The target was a MarR family transcriptional regulator from Streptomyces: MAPSDDFTVNPALLAHQVDRLGQLLSSATAAAAARVGLTRAEADILRALLRAQDQRLRPTSLAATCGLSSGGTSNIIQRLARSGFVNREANTRDGRSNWVHLTPEGAELTRLVAETVTECHARLLARLPCGTAAHLLQALNTTLAHIDEAGEPTTAGRGN

The starting design was a 63-residue minibinder: SREEMLRLLEEIKRADEPERKRLVFKLQKLLSRARRGSPEERRQAEEILERLQRILEEIRRRQ

Computed backbone of the complex, before any changes:
Amino acid sequence: MAPSDDFTVNPALLAHQVDRLGQLLSSATAAAAARVGLTRAEADILRALLRAQDQRLRPTSLAATCGLSSGGTSNIIQRLARSGFVNREANTRDGRSNWVHLTPEGAELTRLVAETVTECHARLLARLPCGTAAHLLQALNTTLAHIDEAGEPTTAGRGN
Amino acid sequence: SREEMLRLLEEIKRADEPERKRLVFKLQKLLSRARRGSPEERRQAEEILERLQRILEEIRRRQ
């Protein structure tokens, strides 16, 4: 149903409400990681590896993708390797970098993390009246198609 | 499988970090299977998951 013709959307209020919803979803993501015994940063590194070509990335790429310091990234990789979820490949050719690769168990763990995140978000959204989440998604898709480039669903998929 | 999940909870309480992550992963796999089971199995899985969360929160608090 169209709103009355006098209704004008306040752009600042819209932006604020979207930001608040984003913060709630982000907090739920962190809680989901904790439920599987991971920090948010550990979960982010695992998810970046799962999405990467051949399930591997260099530590510098991981740091950039996850918004982490190089030292913090190295510590997380070390901890995950000790648990058996990633492997580090020594690269003796240039000495500058090694590859971090997701192990089969790491890939399985990361899929569990994704399921847990989805479950946590679903519980948050289940508090909405019937149909509200679907309408919101439709409105967001329309908005992004017109504001973002080309109107195609982005392959960047970074929105976790 | 219920008895194994309870044993894993106790092992998780005693383990250090590398082993604890592996044990939590193993328990979460069993919980995932149990959630697809009978209503009784789902109820038991929820109880065990709540206990796991308390254990992990306590461990995090000590760090």

All structures and binding changes came from computational modelling of predicted interfaces, and none was measured.

In step 1, the V24T/Q28M/E57A variant's predicted affinity for the target was maintained. On binder helix 2, T24 lay against target V36, as the similarly sized valine had. M28 kept glutamine's packing with target V36 and L112 but, lacking an amide, lost its hydrogen bond to the backbone of target R35. Position 57, on helix 3, made no lasting contact in either form. The starting design remained the incumbent.

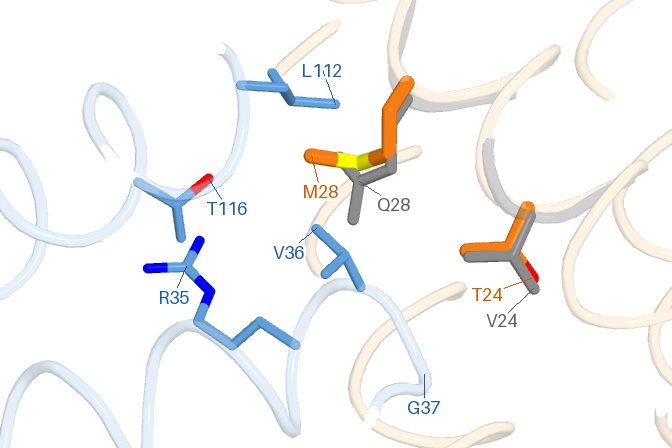
Q28M and V24T beside target R35, V36 and L112, with old side chains in gray, new ones in orange and target residues in blue. Dashes in these pictures mark polar contacts in a single prediction; a bond that most other predictions lack is treated as absent in the text.

In step 2, the P18E/R22Y/L52I variant's affinity was predicted to sink below the incumbent's. On helix 2, E18 retained proline's contacts with target R82 and S83. Binder R22 had hydrogen-bonded to the target R82 backbone and rested on S83, whereas tyrosine lay against target F85 and E105. On helix 3, I52 gave up a marginal contact with target R35. Binder E17 also lost its salt bridge to target R79, and binder K21 its packing with target S83. The new aromatic contacts apparently did not repay these losses.

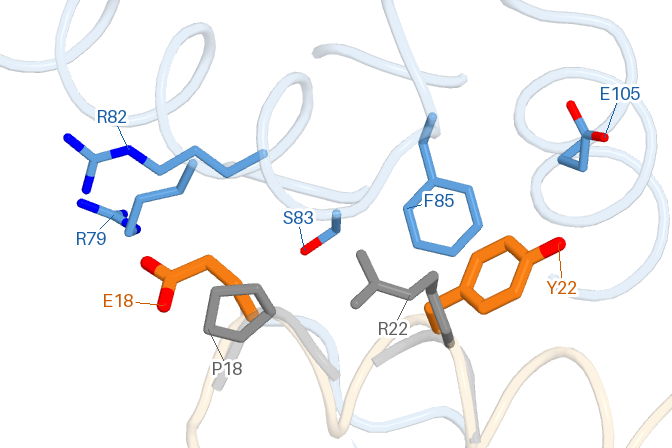
R22Y and P18E with target R79, R82, S83, F85 and E105.

In step 3, S32F/L49D strengthened modelled binding to the target. On helix 3, L49 had only grazed target R35, whereas aspartate formed a salt bridge with it. On helix 2, F32 just reached target E115, where serine had made no lasting contact. The binder's own R35 lost its salt bridge to target E119. Giving the target arginine an acidic partner plausibly helped, although neither mutation was tested alone. Both were carried forward.

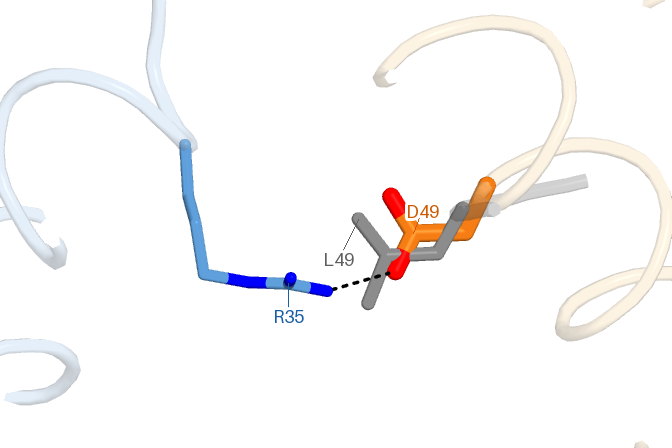
L49D with target R35.

In step 4, the E17S/K21G variant's computed affinity was about the same as the incumbent's. On helix 2, serine replaced a like-charge approach to target E42 with a hydrogen bond. Glycine gave up lysine's salt bridge to target E42 and its packing with L38 and S83, but formed a backbone hydrogen bond with target G37. The binder shifted, bringing P18 against target E42, R79 and L80, while the P18 hydrogen bond to target S83 and the contacts of binder R22 were lost. Gains and losses seemed to cancel, and the incumbent was kept.

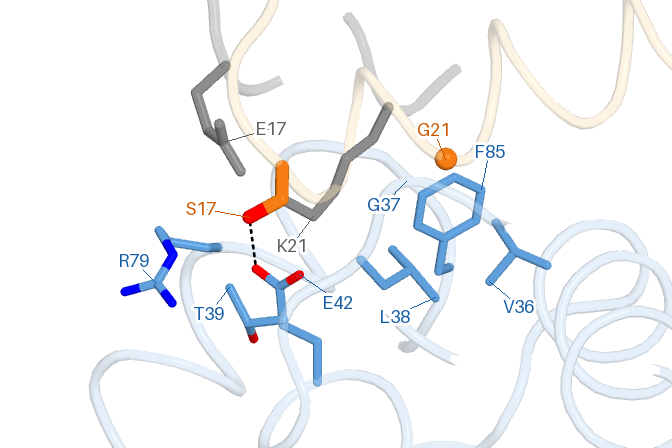
K21G and E17S with target G37, L38, E42 and R79.

In step 5, the L27A/Q28M/E57A variant's affinity was predicted to rise above the incumbent's. Positions 27, on helix 2, and 57 stayed clear of the target, and M28 kept only the packing with target V36. Elsewhere, binder R35 regained its salt bridge to target E119, and binder E17 no longer sat close to target E42. Because Q28M/E57A had brought no gain in step 1, an indirect effect of L27A was plausible, although that variant also carried V24T and had a different parent. All three mutations were retained.

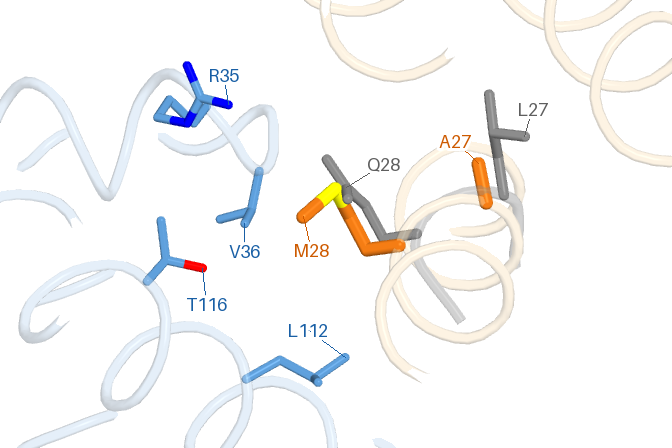
Q28M and L27A with target R35, V36, L112 and T116.

In step 6, S1M/V24T/A27L weakened predicted binding and was discarded. T24 settled against target V36, where valine had only brushed V36 and G37, and neither the N-terminal residue nor position 27 engaged the target. These contacts did not explain the decline. Since V24T had been tolerated in step 1, the result was consistent with a preference for alanine at position 27, without isolating it.

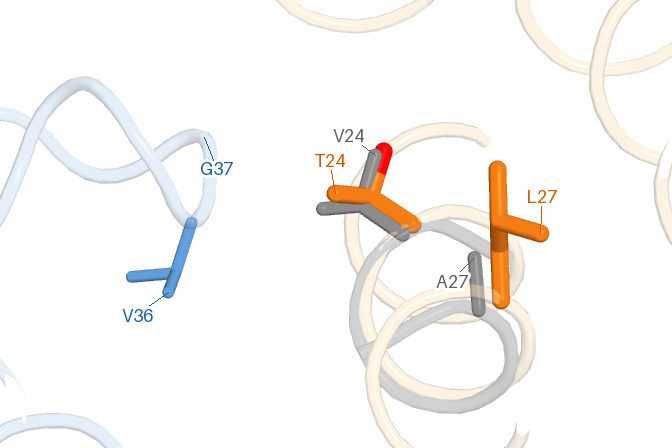
V24T and A27L with target V36 and G37.

In step 7, the V24T/E46R variant's modelled affinity was maintained. T24 again met target V36, and position 46, on helix 3, stayed off the interface. Binder K29 gained a salt bridge to target E108, while binder E17 returned to the vicinity of the like-charged target E42, changes that may have offset each other. Threonine, branched like valine, again seemed acceptable at position 24, but the incumbent stood.

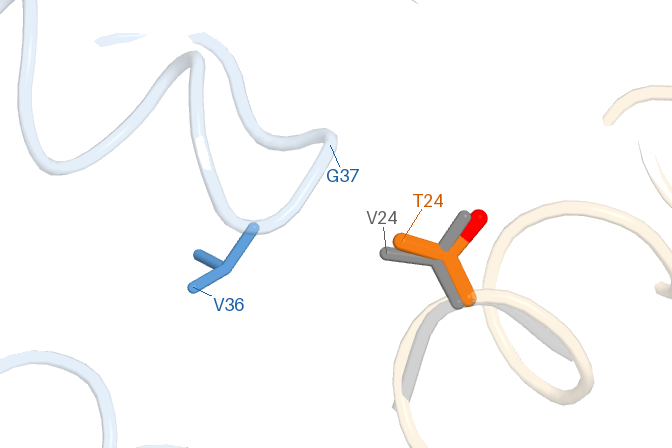
V24T with target V36 and G37.

In step 8, the R2Y/L31I/R54E variant's affinity was predicted to stay level with the incumbent's. The mutations lay on helices 1, 2 and 3, respectively, and none of these positions held a contact with the target before or after. This probably explained why even a charge reversal was tolerated. None was adopted.

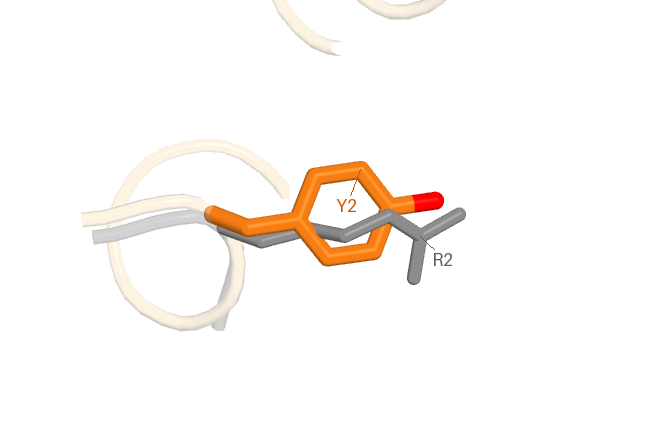
R2Y, with no target residue close enough to be drawn.

In step 9, R14T/R33K/I48A strengthened computed binding. These positions, also on helices 1, 2 and 3, had no persistent target contact in either form. The only interface change was the renewed approach of binder E17 to target E42, so the contacts offered no explanation. An effect on how the binder's helices sat together was conceivable. The variant became the incumbent.

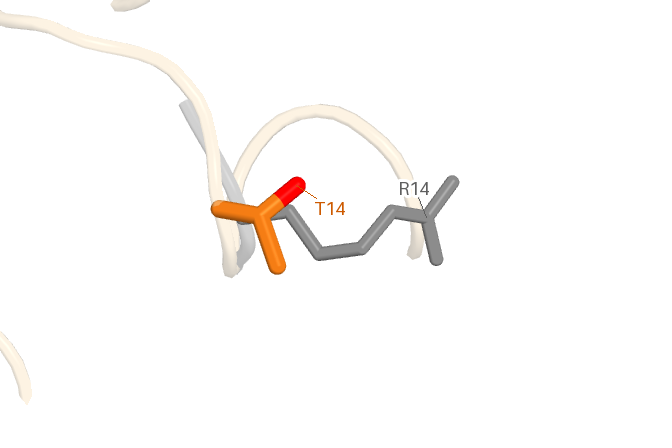
R14T, with no target residue near enough to be shown.

In step 10, the P18Q/D49Q/Q53E variant's predicted affinity decreased sharply. Q18 still leaned on target R82 but lost proline's backbone hydrogen bond to target S83. On helix 3, neutral Q49 surrendered the salt bridge to target R35. E53 formed one instead, but could not donate the hydrogen bond that glutamine had made to that residue's backbone. Binder R60 also lost its hydrogen bond to the target A34 backbone. Relocating the charge pair apparently could not make up for the missing backbone bonds, and the incumbent was kept.

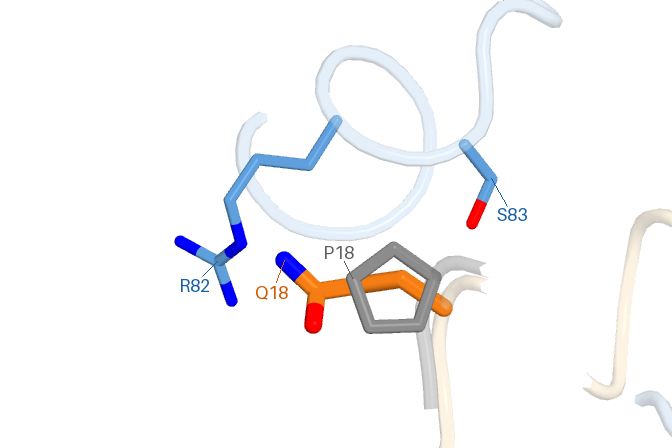
P18Q with target R82 and S83.

In step 11, the E17Q/F25Y/R60E variant's affinity was predicted to fall below the incumbent's. Q17 removed the like charge near target E42 and lightly touched target R79 and S83. On helix 2, Y25 kept phenylalanine's seat among target F85, E105, E108, L109 and L112, adding a hydrogen bond to E108. On helix 3, however, E60 lost arginine's bond to the target A34 backbone. That loss was a plausible cause, although partly burying the tyrosine hydroxyl might also have carried a cost.

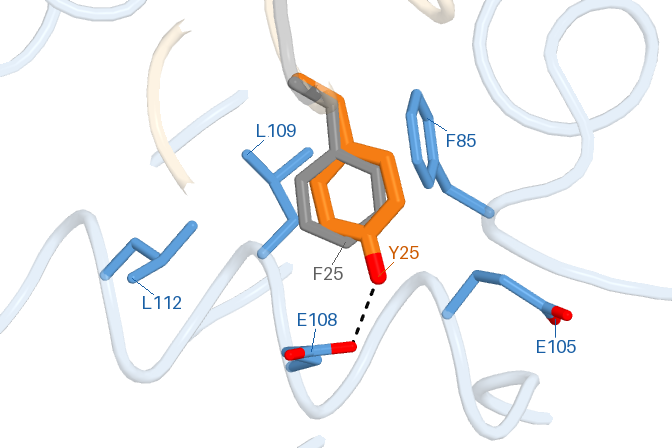
F25Y with target F85, E105, E108, L109 and L112.

In step 12, R22M/F32W/R60L weakened modelled binding. Like tyrosine in step 2, M22 left target R82 and S83 for F85 and E105. W32 preserved the packing that F32 by then made with target L112 and E115, and added a hydrogen bond to E115. L60 lost the bond to target A34, and binder R35 lost its salt bridge to target E119, while binder K29 gained one to target E108. The backbone bonds of the replaced arginines appeared to be worth more than the new contacts.

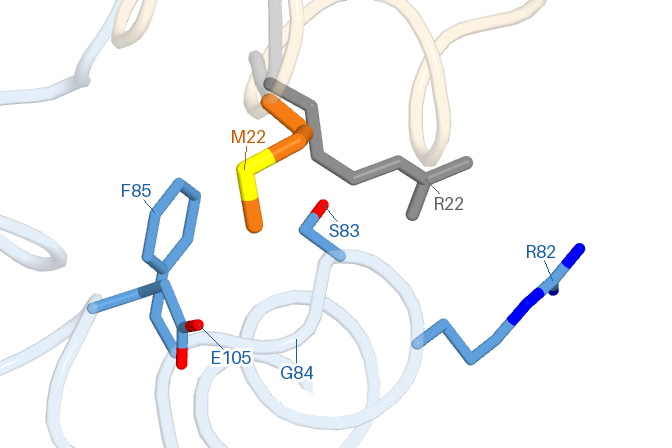
R22M with target R82, S83, F85 and E105.

In step 13, the F25H/Q53E/L56M variant's computed affinity decreased greatly. The smaller, more polar H25 stayed in phenylalanine's site but no longer reached target L112. E53 again lost the hydrogen bond to the target R35 backbone, this time without forming a salt bridge. M56, on helix 3, only skimmed target A34 to G37, much as leucine had. Poorer hydrophobic coverage and the missing hydrogen bond could each have contributed.

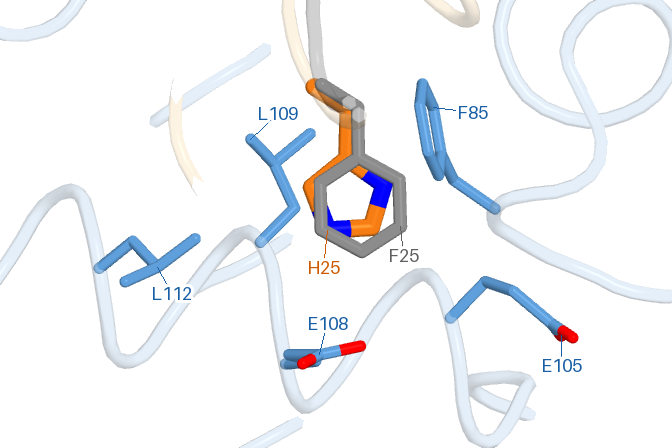
F25H with target F85, E105, E108, L109 and L112.

In step 14, the K29R/L52Y/R60Y variant's affinity was predicted to sink far below the incumbent's. On helix 2, R29 turned a glancing contact with target E108 into a salt bridge. Y52 lay against target R35 and hydrogen-bonded to its backbone, where leucine had scarcely reached. Y60 exchanged the bond to target A34 for packing and a backbone hydrogen bond at target G37. These richer contacts did not account for the drop. Losing the A34 bond, or fitting bulky rings along helix 3, may have been costly.

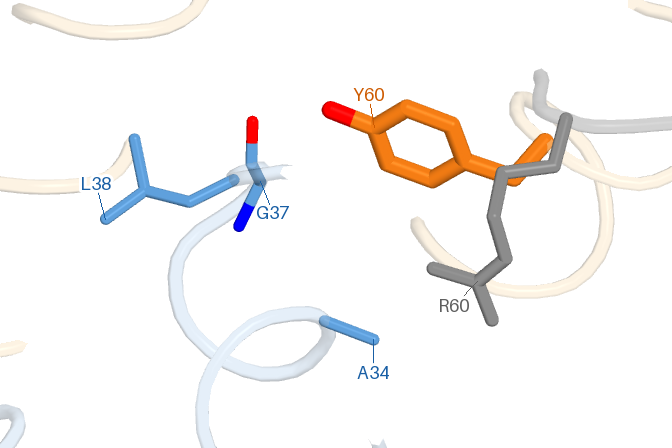
R60Y with target A34, G37 and L38.

In step 15, V24L/R60L greatly weakened predicted binding. L24 rested on target V36, as valine had, and L60 again lost the bond to target A34. Binder Q53 also lost its hydrogen bond to the target R35 backbone, although binder K21, K29 and L56 gained contacts with target G37, E108 and R35, respectively. The decline exceeded that of step 12, which shared R60L, suggesting that a larger side chain at position 24 disturbed the neighbouring fit.

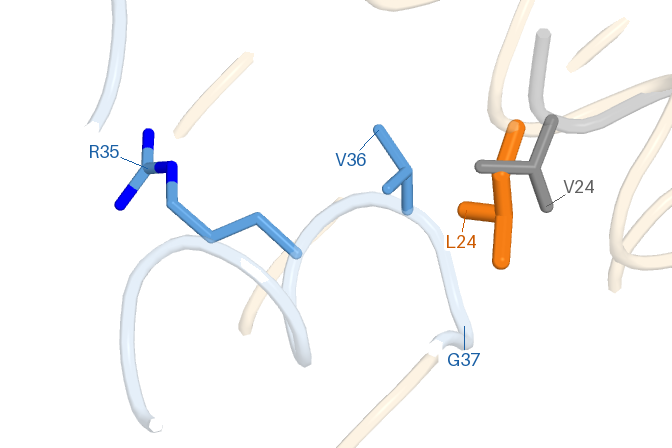
V24L with target R35, V36 and G37.

In step 16, the E17D/R22K/D49E variant's modelled affinity decreased steeply. In the incumbent, E17 lay near target E42, R22 bonded to the target R82 backbone, and D49 paired with target R35. The variant could not be placed reliably on the target, so its contacts were unknown. Since every mutation preserved charge, side-chain length or hydrogen-bonding geometry presumably mattered at one or more of these positions.

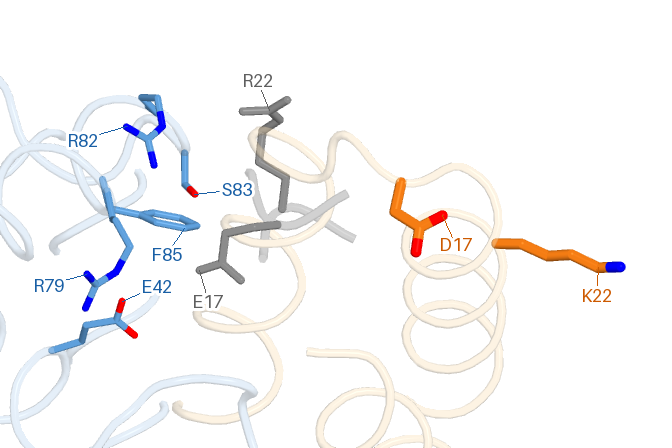
E17D and R22K, laid onto the earlier design's pose, with target E42, R79, R82, S83 and F85.

The best design overall came from step 9, carried R14T/L27A/Q28M/S32F/R33K/I48A/L49D/E57A, and was predicted to bind far better than the starting design, with a confidently modelled interface: SREEMLRLLEEIKTADEPERKRLVFKAMKLLFKARRGSPEERRQAEEADERLQRILAEIRRRQ

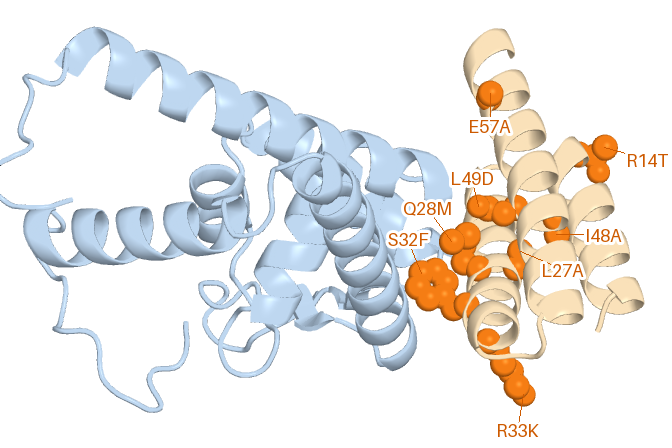
The final complex, with the target in pale blue, the binder in pale orange and side chains that differ from the start as orange spheres.

The predictions favored a binder whose helix 2 offered a hydrophobic face: phenylalanine at 25 against target F85, L109 and L112, a compact valine or threonine at 24 beside M28 on target V36, and F32 against target L112 and E115. Around this face, binder P18 and R22 hydrogen-bonded to target S83 and R82, and binder K21 and R35 paired with target E42 and E119, although K21 could be replaced alongside E17S. On helix 3, the favored residues were aspartate at 49 for the charge of target R35, and the hydrogen-bond donors Q53 and R60 for the backbone of target R35 and A34. Away from the interface, alanines at 27, 48 and 57 accompanied gains that their own contacts did not explain.

The predictions disfavored variants that replaced binder P18, R22, F25, D49, Q53 or R60, or enlarged position 24, although these mutations were only ever tested in combination. Neither preserving charge nor adding contacts, such as a salt bridge to target E108, was enough to improve predicted binding, and the best design kept close hydrophobic packing together with its hydrogen bonds to the target backbone.